Q: The target is a VOC family protein from Alphaproteobacteria: MDPVFHLSLSVSDLTRTRRFYEDMLGARAGRVTDHWVDLWLFGAQVTVYQRPAAVVPSPFREAQHSGATLDWDVWAGLADRLVSTGCEFRLRPTIDDAKGQAKMMLADPDGYLVEIKAYADPSLLQRPAS

The starting binder is an antibody Fv: VH: QITLKESGPTLVKPTQTLTLTCTFSGFSLSLKGSGMSWIRQPPGKALEWLASIDKADKKNNNPSLKSRLTVTKDTSKNQVVLTMTNMDPVDTATYYCARLRSLTKLLSKFDVWGQGTLVTVSS VL: DIQMTQSPSSLSTSVGDRVTITCRASQGIDLKLAWYQQKPGKAPKLLIYAANLLQSGVASRFSGSGSGTDFTFTISSLQPEDVATYFCQQSENLQFTFGQGTKLEIK

A model of the two together, with the target as the first chain:
């Protein structure tokens, strides 16, 4: 089995967090409990724990982001779906011509940032040689 | 940074062919979702879209004018050219070029416009 | 083609007032609507696209809402520099049509 990257987040309200990641970003729940849920987001495992007192304070939370680089057509489909839901963007879907990238950024209900990108030319991702 | 500038004749006689050039800088039409459009505005009237061209030379013309319009590009000069045949006094308008940005089906916009050029058609 | 009908055709109001302009499409266009400002002798300036997304560098007092056939443009607090004509524009099937415009003046 190939490695699966995983991330853990402390959130204030598990139900609200699940609606954001599942309904807006297309995450799928794995294991589900009353106090934590595994969310499978962009091929990674994101475990969210209901720990209101452990939510990262605003300045530190806003200095970081998670995210994914998607194929352009997948990015575009997600962008249209998010716009259609009327969601608020931290960064509206846009293109950075200098970098040849499309990007958008959302904040989850606790303010954790998710950046979603695509490159017009996939080689611009500059993957290391395997 | 991004600039668009229309150039060409300001006076044309009825039945003549109008040729307008849009010279642009600060972006490339080869970028995904980029295109150039021509839009006109008769004095005191609404804007009317004329034609568009994208990076792949795919052209899209206003159906009501399609037989009169040709849009082409010259990537070596950063230019897009509109040709409109059989000009008539009703074609008197300010002609704009504008960048069409179509990131997705929902996210289409004319985000950068030239200053426009007034073309008068009279004898 | 898809006709865009704006209302009102002109509007005179005071600095600080809330301004509302509407557009109606002759058929459903989803969120494929943009709003432009045009000052006398100038090219149009994009304010809103996708019905409700503010263009970069545009003041936050401008907003848009609606979907389908009925759309609204709002200036939350009118400023002197907002004197202009405002146009909606639809982009369904990459066929573009513009509303006739609303001329906004200050009393």
């Amino acid at each position: 089995m190939d490695p699966v990257f995983h991330l853990s987040l402390s959130v204030s309200d598990l139900t609200r967090t699940r609606r954001f990641y599942e309904d807006m970003l297309g995450a799928r729940a794995g294991r589900v409990t009353d106090h934590w849920v595994d969310l499978w987001l962009f091929g990674a495992q994101v475990t969210v724990y209901q720990r209101p007192a452990a939510v990262v304070p605003s300045p530190f939370r806003e200095a970081q982001h998670s995210g994914a680089t998607l194929d352009w057509d997948v990015w575009a489909g997600l962008a249209d779906r998010l716009v259609s839901t009327g969601c608020e963007f931290r960064l509206r879907p846009t293109i950075d011509d200098a970098k040849g990238q499309a990007k958008m950024m959302l904040a989850d209900p606790d303010g954790y940032l998710v950046e979603i990108k695509a490159y017009a030319d996939p080689s611009l991702l500059q993957r290391p040689a395997s | 940074q991004i600039t668009l500038k229309e150039s060409g004749p300001t006076l044309v006689k009825p039945t003549q062919t109008l040729t307008l050039t849009c010279t642009f800088s600060g972006f490339s039409l080869s970028l995904k979702g980029s295109g150039m459009s021509w839009i006109r505005q008769p004095p005191g009237k609404a804007l009317e879209w004329l034609a568009s061209i994208d990076k792949a030379d795919k052209k899209n013309n206003n159906p009501s004018l399609k037989s009169r319009l040709t849009v082409t590009k010259d990537t070596s000069k950063n230019q897009v050219v509109l040709t409109m045949t059989n000009m008539d006094p009703v074609d008197t308008a300010t002609y704009y070029c504008a960048r069409l940005r179509s990131l997705t089906k929902l996210l289409s916009k004319f985000d950068v416009w030239g200053q426009g050029t007034l073309v008068t058609v009279s004898s | 083609d898809i006709q865009m009908t704006q209302s009102p055709s002109s509007l005179s109001t005071s600095v600080g007032d809330r301004v509302t302009i509407t557009c109606r499409a002759s058929q459903g266009i989803d969120l494929k609507l943009a709003w432009y400002q045009q000052k006398p002798g100038k090219a149009p300036k994009l304010l809103i696209y996708a019905a409700n997304l503010l263009q970069s560098g545009v003041a936050s007092r401008f907003s848009g809402s609606g979907s389908g056939t009925d759309f609204t443009f709002t200036i939350s607090s009118l400023q002197p520099e907002d004197v202009a004509t405002y146009f909606c524009q639809q982009s369904e099937n990459l066929q573009f049509t513009f509303g006739q415009g609303t001329k906004l003046e200050i009393k």

Where do they meet?

A: The site spans a helical stretch of the target from Trp72 to Ser84 and a segment from Arg92 to Asp97. Heavy-chain CDR-H3 reaches both. Numbering is sequential along each chain. All structures and binding outcomes here come from computation, not experiment.

Q: What does heavy-chain Thr104→His do?

A: It underperforms badly in silico against the start, our template. This CDR-H3 threonine rests against target Ala76 and Asp80 and hydrogen-bonds to the latter. Histidine yields no reliable pose, perhaps because its ring is too bulky.

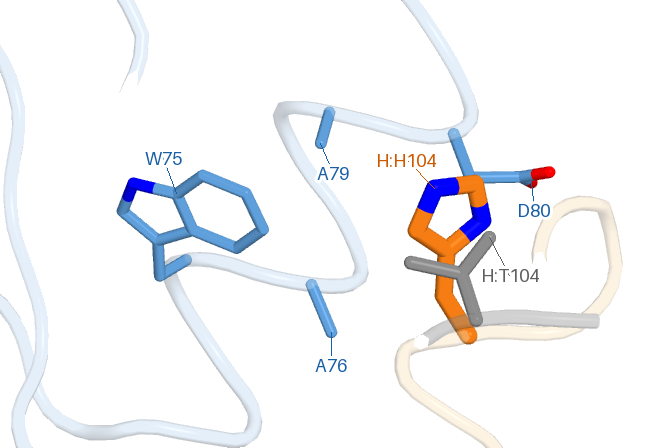
Heavy-chain Thr104→His near target Ala76 and Asp80, with the old side chain gray, the new one orange and target residues blue. These views use one predicted model apiece and draw its polar contacts as dashes; the text counts only contacts that most of the models share.

Q: And heavy-chain Thr104→Gln?

A: This also falls far below the template. Glutamine can hydrogen-bond, yet the complex cannot be modelled with confidence, suggesting that polarity alone is insufficient.

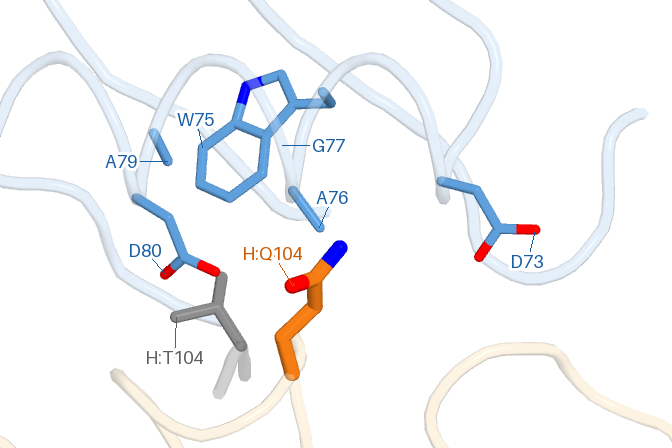
Heavy-chain Thr104→Gln near target Ala76, Ala79 and Asp80.

Q: What about heavy-chain Lys32→Tyr/Leu103→Met/Thr104→Ile with light-chain Leu54→Gly?

A: The combination underperforms by a wide margin. In the template, heavy-chain Lys32 in CDR-H1 lies against target Trp72, heavy-chain Leu103 in CDR-H3 covers target Thr94 and Ile95, and light-chain Leu54 in CDR-L2 grazes target Arg92. The variant has no dependable pose, and no single edit can be blamed.

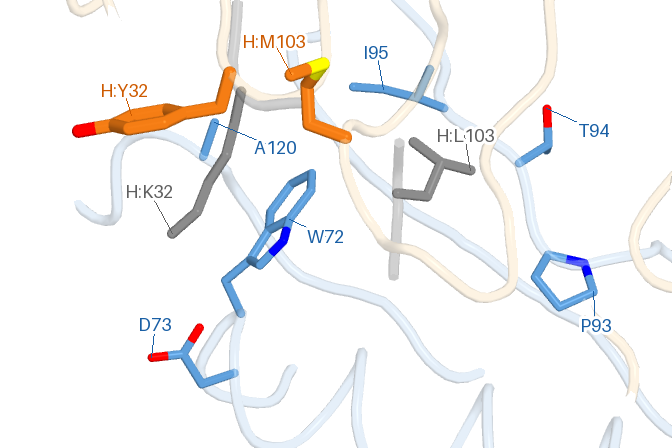
Heavy-chain Lys32→Tyr/Leu103→Met laid onto the template's pose, near target Trp72, Thr94 and Ile95.

Q: How does heavy-chain Lys105→Ala fare?

A: It underperforms. The lysine's backbone, in CDR-H3, hydrogen-bonds to target Asp80, which alanine only brushes. Since alanine has the same backbone atoms, the edit may shift the loop.

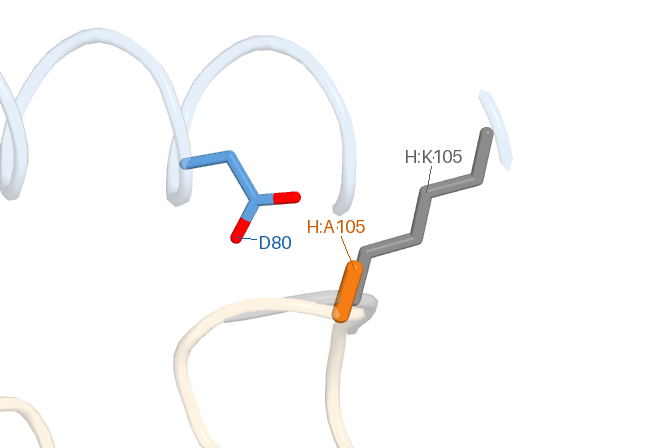
Heavy-chain Lys105→Ala beside target Asp80.

Q: And heavy-chain Leu103→Asn/Thr104→Arg/Lys105→His with light-chain Leu54→Glu?

A: This trial underperforms too, so the start remains the template. It replaces three consecutive CDR-H3 residues that contact target Ala76, Asp80, Thr94 and Ile95, but its placement is too uncertain to show what survives.

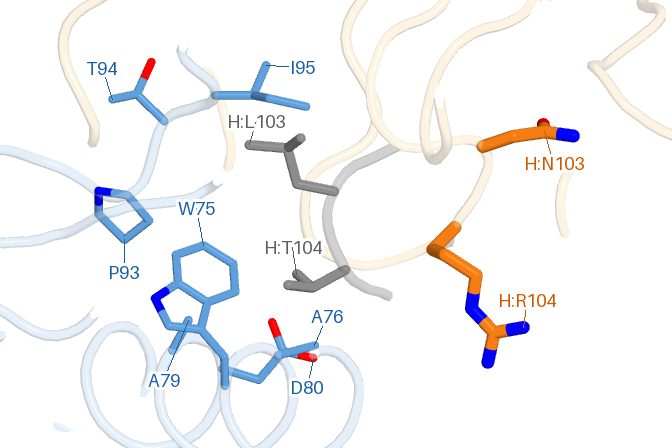
Heavy-chain Leu103→Asn/Thr104→Arg laid onto the template's pose, near target Ala76, Asp80 and Ile95.

Q: What happens with heavy-chain Thr104→Ser?

A: It outperforms in silico and becomes the template. Serine keeps the hydrogen bond to target Asp80 and the contact with Ala76, but no longer presses against Asp80. Shedding threonine's methyl group probably lets the hydroxyl fit a tight spot, consistent with the losses for larger residues.

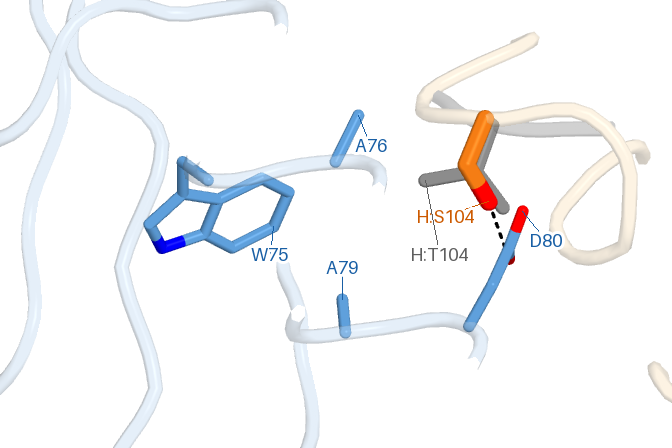
Heavy-chain Thr104→Ser near target Ala76 and Asp80.

Q: What does heavy-chain Lys32→Arg do?

A: It comes out about level and is not kept. In this template, lysine already touches target Trp72 and forms a salt bridge with Asp73. Arginine preserves both and also reaches target Ala120, without evident benefit.

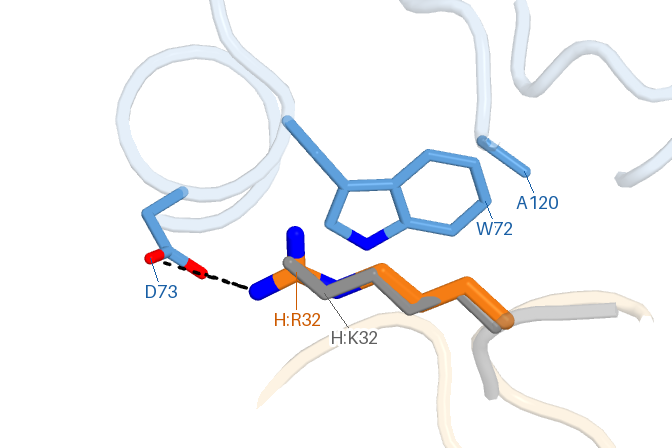
Heavy-chain Lys32→Arg near target Trp72, Asp73 and Ala120.

Q: And heavy-chain Leu106→His?

A: That underperforms the template. Histidine retains this CDR-H3 position's packing and backbone hydrogen bond with target Asp80 and adds another hydrogen bond, but light-chain Leu53 loses touch with target Val83. The new bond may not repay that loss and the cost of partly burying a polar ring.

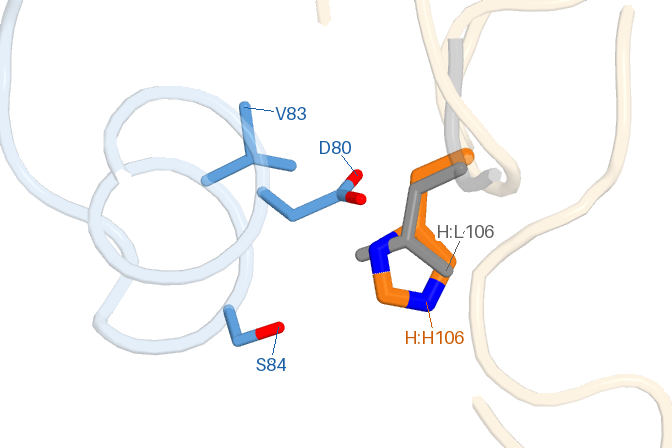
Heavy-chain Leu106→His near target Asp80, Val83 and Ser84.

Q: How about heavy-chain Leu103→Gln?

A: Predicted performance drops sharply. The template's leucine nestles among target Trp75, Pro93, Thr94 and Ile95, whereas glutamine gives no trustworthy pose. A polar amide probably suits this largely hydrophobic patch poorly.

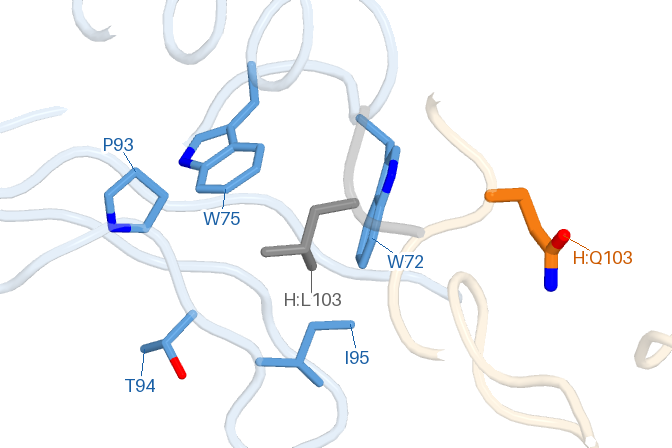
Heavy-chain Leu103→Gln laid onto the template's pose, near target Trp75, Pro93, Thr94 and Ile95.

Q: And heavy-chain Arg101→Leu?

A: It outperforms the template and is carried forward. This CDR-H3 position gives up its salt bridge with target Asp97 but stays against Ile95. Meanwhile, heavy-chain Leu103 gains packing and a backbone hydrogen bond with target Trp72, and heavy-chain Leu31 meets target Ala120. Leucine may suit its nonpolar neighbour and let the loop settle better.

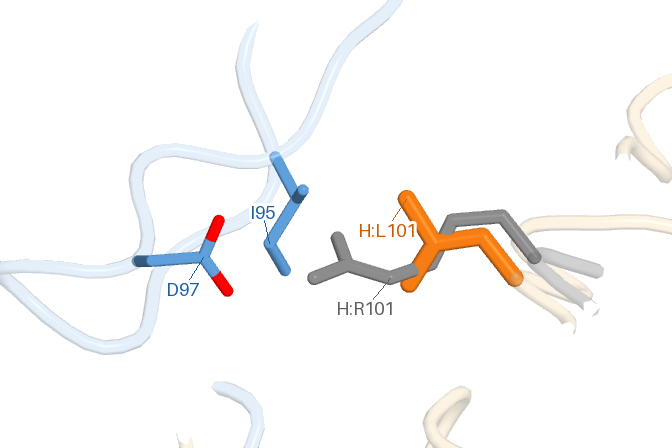
Heavy-chain Arg101→Leu near target Ile95 and Asp97.

Q: What comes of light-chain Leu53→Glu?

A: It underperforms heavily in silico. This CDR-L2 residue trades packing against target Arg92 for a salt bridge with it, while heavy-chain Leu103 loses its backbone bond to target Trp72. The charge pair seems a poor substitute for leucine's fit.

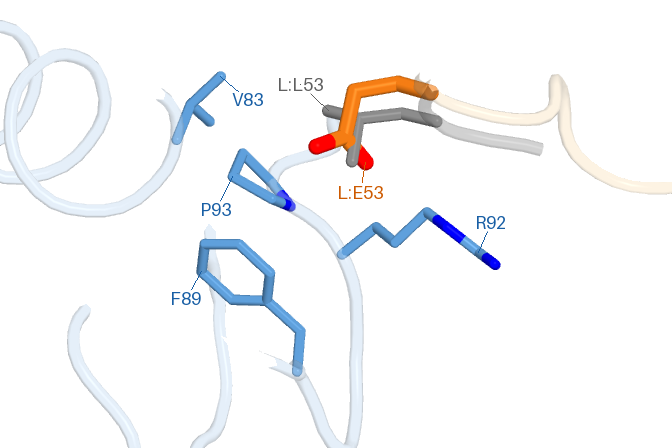
Light-chain Leu53→Glu near target Val83, Phe89 and Arg92.

Q: What does heavy-chain Lys32→Arg do on this template?

A: Again it roughly ties, so the template stays. Both residues contact target Trp72 and Ala120 and pair their positive charge with Asp73.

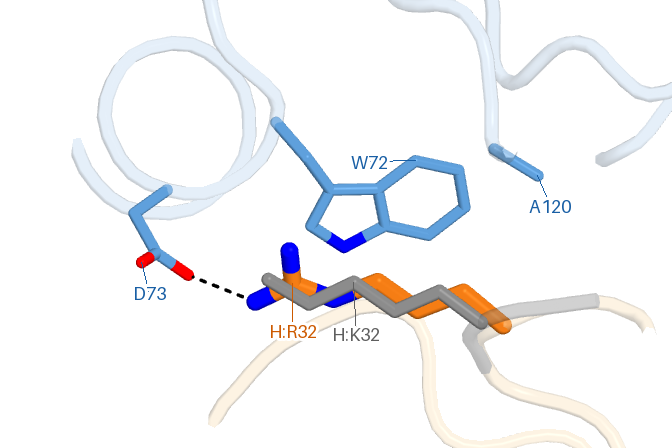
Heavy-chain Lys32→Arg beside target Trp72, Asp73 and Ala120.

Q: And heavy-chain Lys55→Tyr?

A: Little changes, and the edit is set aside. Neither residue at this CDR-H2 position makes lasting contact with the target.

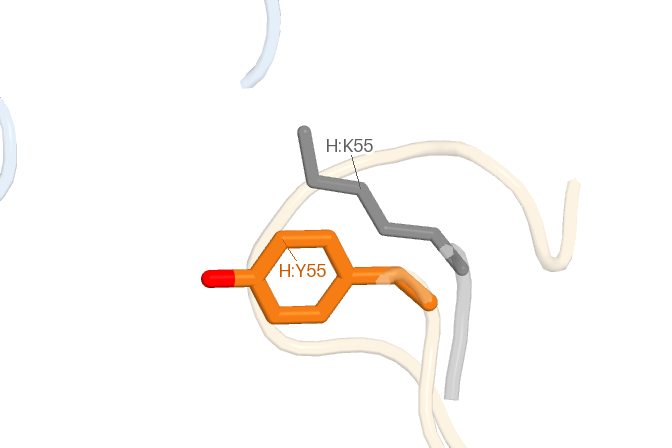
Heavy-chain Lys55→Tyr, with no target residue close enough to draw.

Q: How does light-chain Leu53→Val fare?

A: It greatly underperforms the template. Valine still touches target Arg92 and adds Val83, while light-chain Leu31 gains contact with target Ser84. These contacts do not explain the loss.

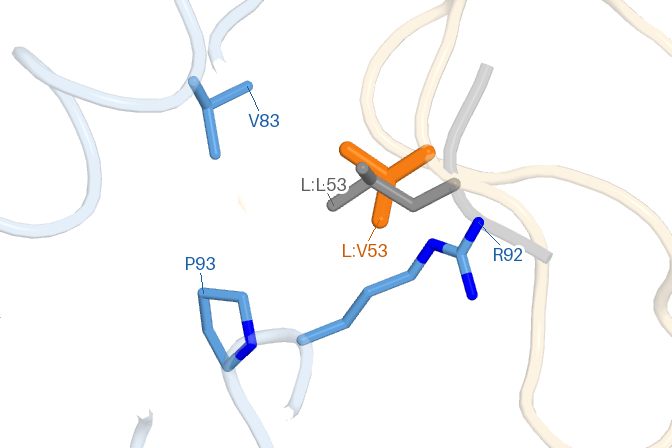
Light-chain Leu53→Val near target Val83, Arg92 and Pro93.

Q: What about heavy-chain Lys32→Arg/Lys55→Tyr/Ser108→Ile/Lys109→Met?

A: Together they outperform in silico, and all four enter the template. Heavy-chain Arg32 keeps lysine's contacts. The other three new residues have no stable target contact, although heavy-chain Lys109 grazes target Thr94 before the edit. Target Trp75 switches partners from heavy-chain Leu103 to heavy-chain Leu107. Since the first two edits are neutral alone, the CDR-H3 pair may help by reshaping the loop, but neither is tested separately.

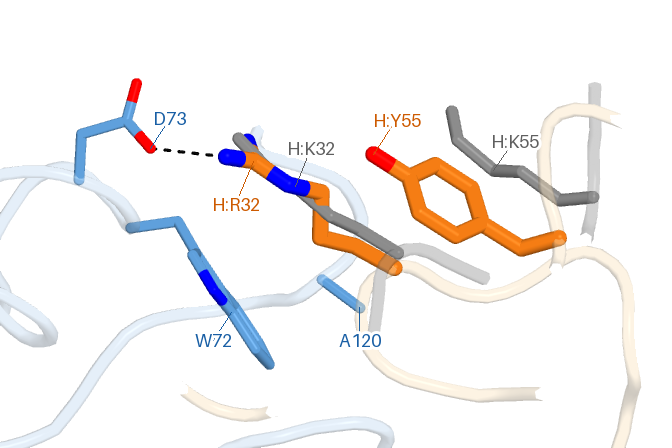
Heavy-chain Lys32→Arg/Lys55→Tyr, with target Trp72, Asp73 and Ala120.

Q: And heavy-chain Leu31→Asp/Leu107→Ile with light-chain Leu31→Val/Leu54→Asn?

A: The result is about even, and none is kept. Heavy-chain Asp31 in CDR-H1 still meets target Ala120. Heavy-chain Ile107 keeps target Pro93 and gains Ala79 and Val83, ceding Trp75 to heavy-chain Leu103. Light-chain Val31 in CDR-L1 loosens its contact with target Val83, and light-chain Asn54 retains a backbone hydrogen bond to target Arg92. Gains and losses may cancel.

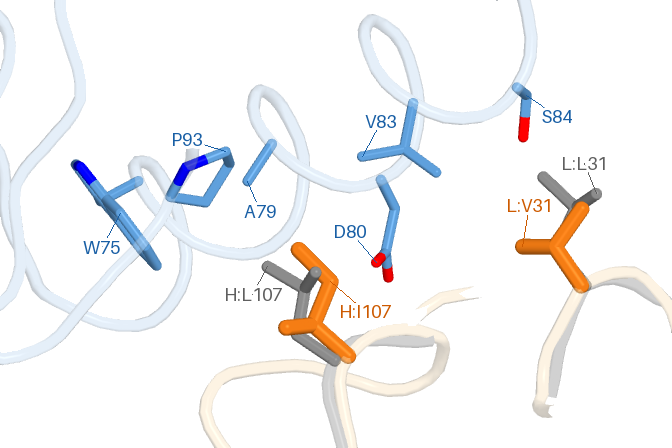
Heavy-chain Leu107→Ile and light-chain Leu31→Val near target Trp75, Ala79, Val83 and Pro93.

Q: What does light-chain Ser56→Thr do?

A: It performs much like the template and is not adopted. In CDR-L2, threonine turns a glancing contact with target Arg92 into a hydrogen bond, perhaps worth little more than one to water.

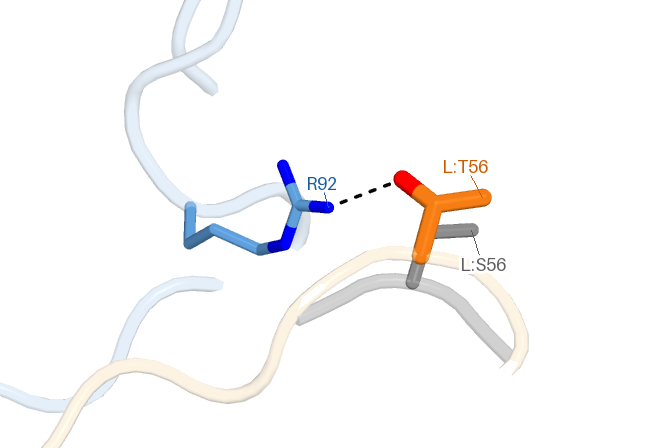
Light-chain Ser56→Thr beside target Arg92.

Q: Which design ranks highest overall?

A: The one carrying heavy-chain Lys32→Arg/Lys55→Tyr/Arg101→Leu/Thr104→Ser/Ser108→Ile/Lys109→Met. It far outperforms the start in silico, with a confidently predicted interface. Its sequence is: VH: QITLKESGPTLVKPTQTLTLTCTFSGFSLSLRGSGMSWIRQPPGKALEWLASIDYADKKNNNPSLKSRLTVTKDTSKNQVVLTMTNMDPVDTATYYCARLLSLSKLLIMFDVWGQGTLVTVSS VL: DIQMTQSPSSLSTSVGDRVTITCRASQGIDLKLAWYQQKPGKAPKLLIYAANLLQSGVASRFSGSGSGTDFTFTISSLQPEDVATYFCQQSENLQFTFGQGTKLEIK

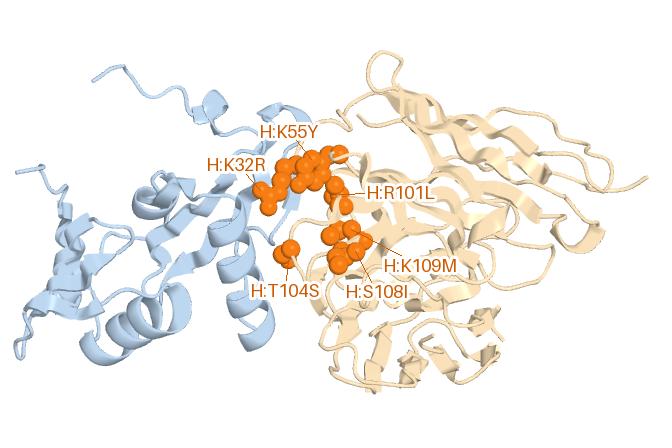
The whole final complex, with the target pale blue, the binder pale orange and side chains that differ from the start as orange spheres.

Q: So what does this target want from a binder?

A: The predictions favor an interface built around heavy-chain CDR-H3. There, small Ser104 offers target Asp80 a hydroxyl, supported by the backbones of heavy-chain Lys105 and Leu106. Heavy-chain leucines 101, 103 and 107 cover the target's nonpolar Trp72, Trp75, Pro93 and Ile95. Positive charges flank them: heavy-chain Arg99 pairs with target Asp97, and lysine or arginine at heavy-chain 32 with target Asp73. At light-chain 53, which ends up against target Phe89, leucine is preferred to glutamate or valine.

The predictions disfavor larger residues at heavy-chain 104, a polar amide at 103, alanine at 105 and histidine at 106. An added hydrogen bond or salt bridge does not by itself improve predicted binding here; size and fit appear to matter more.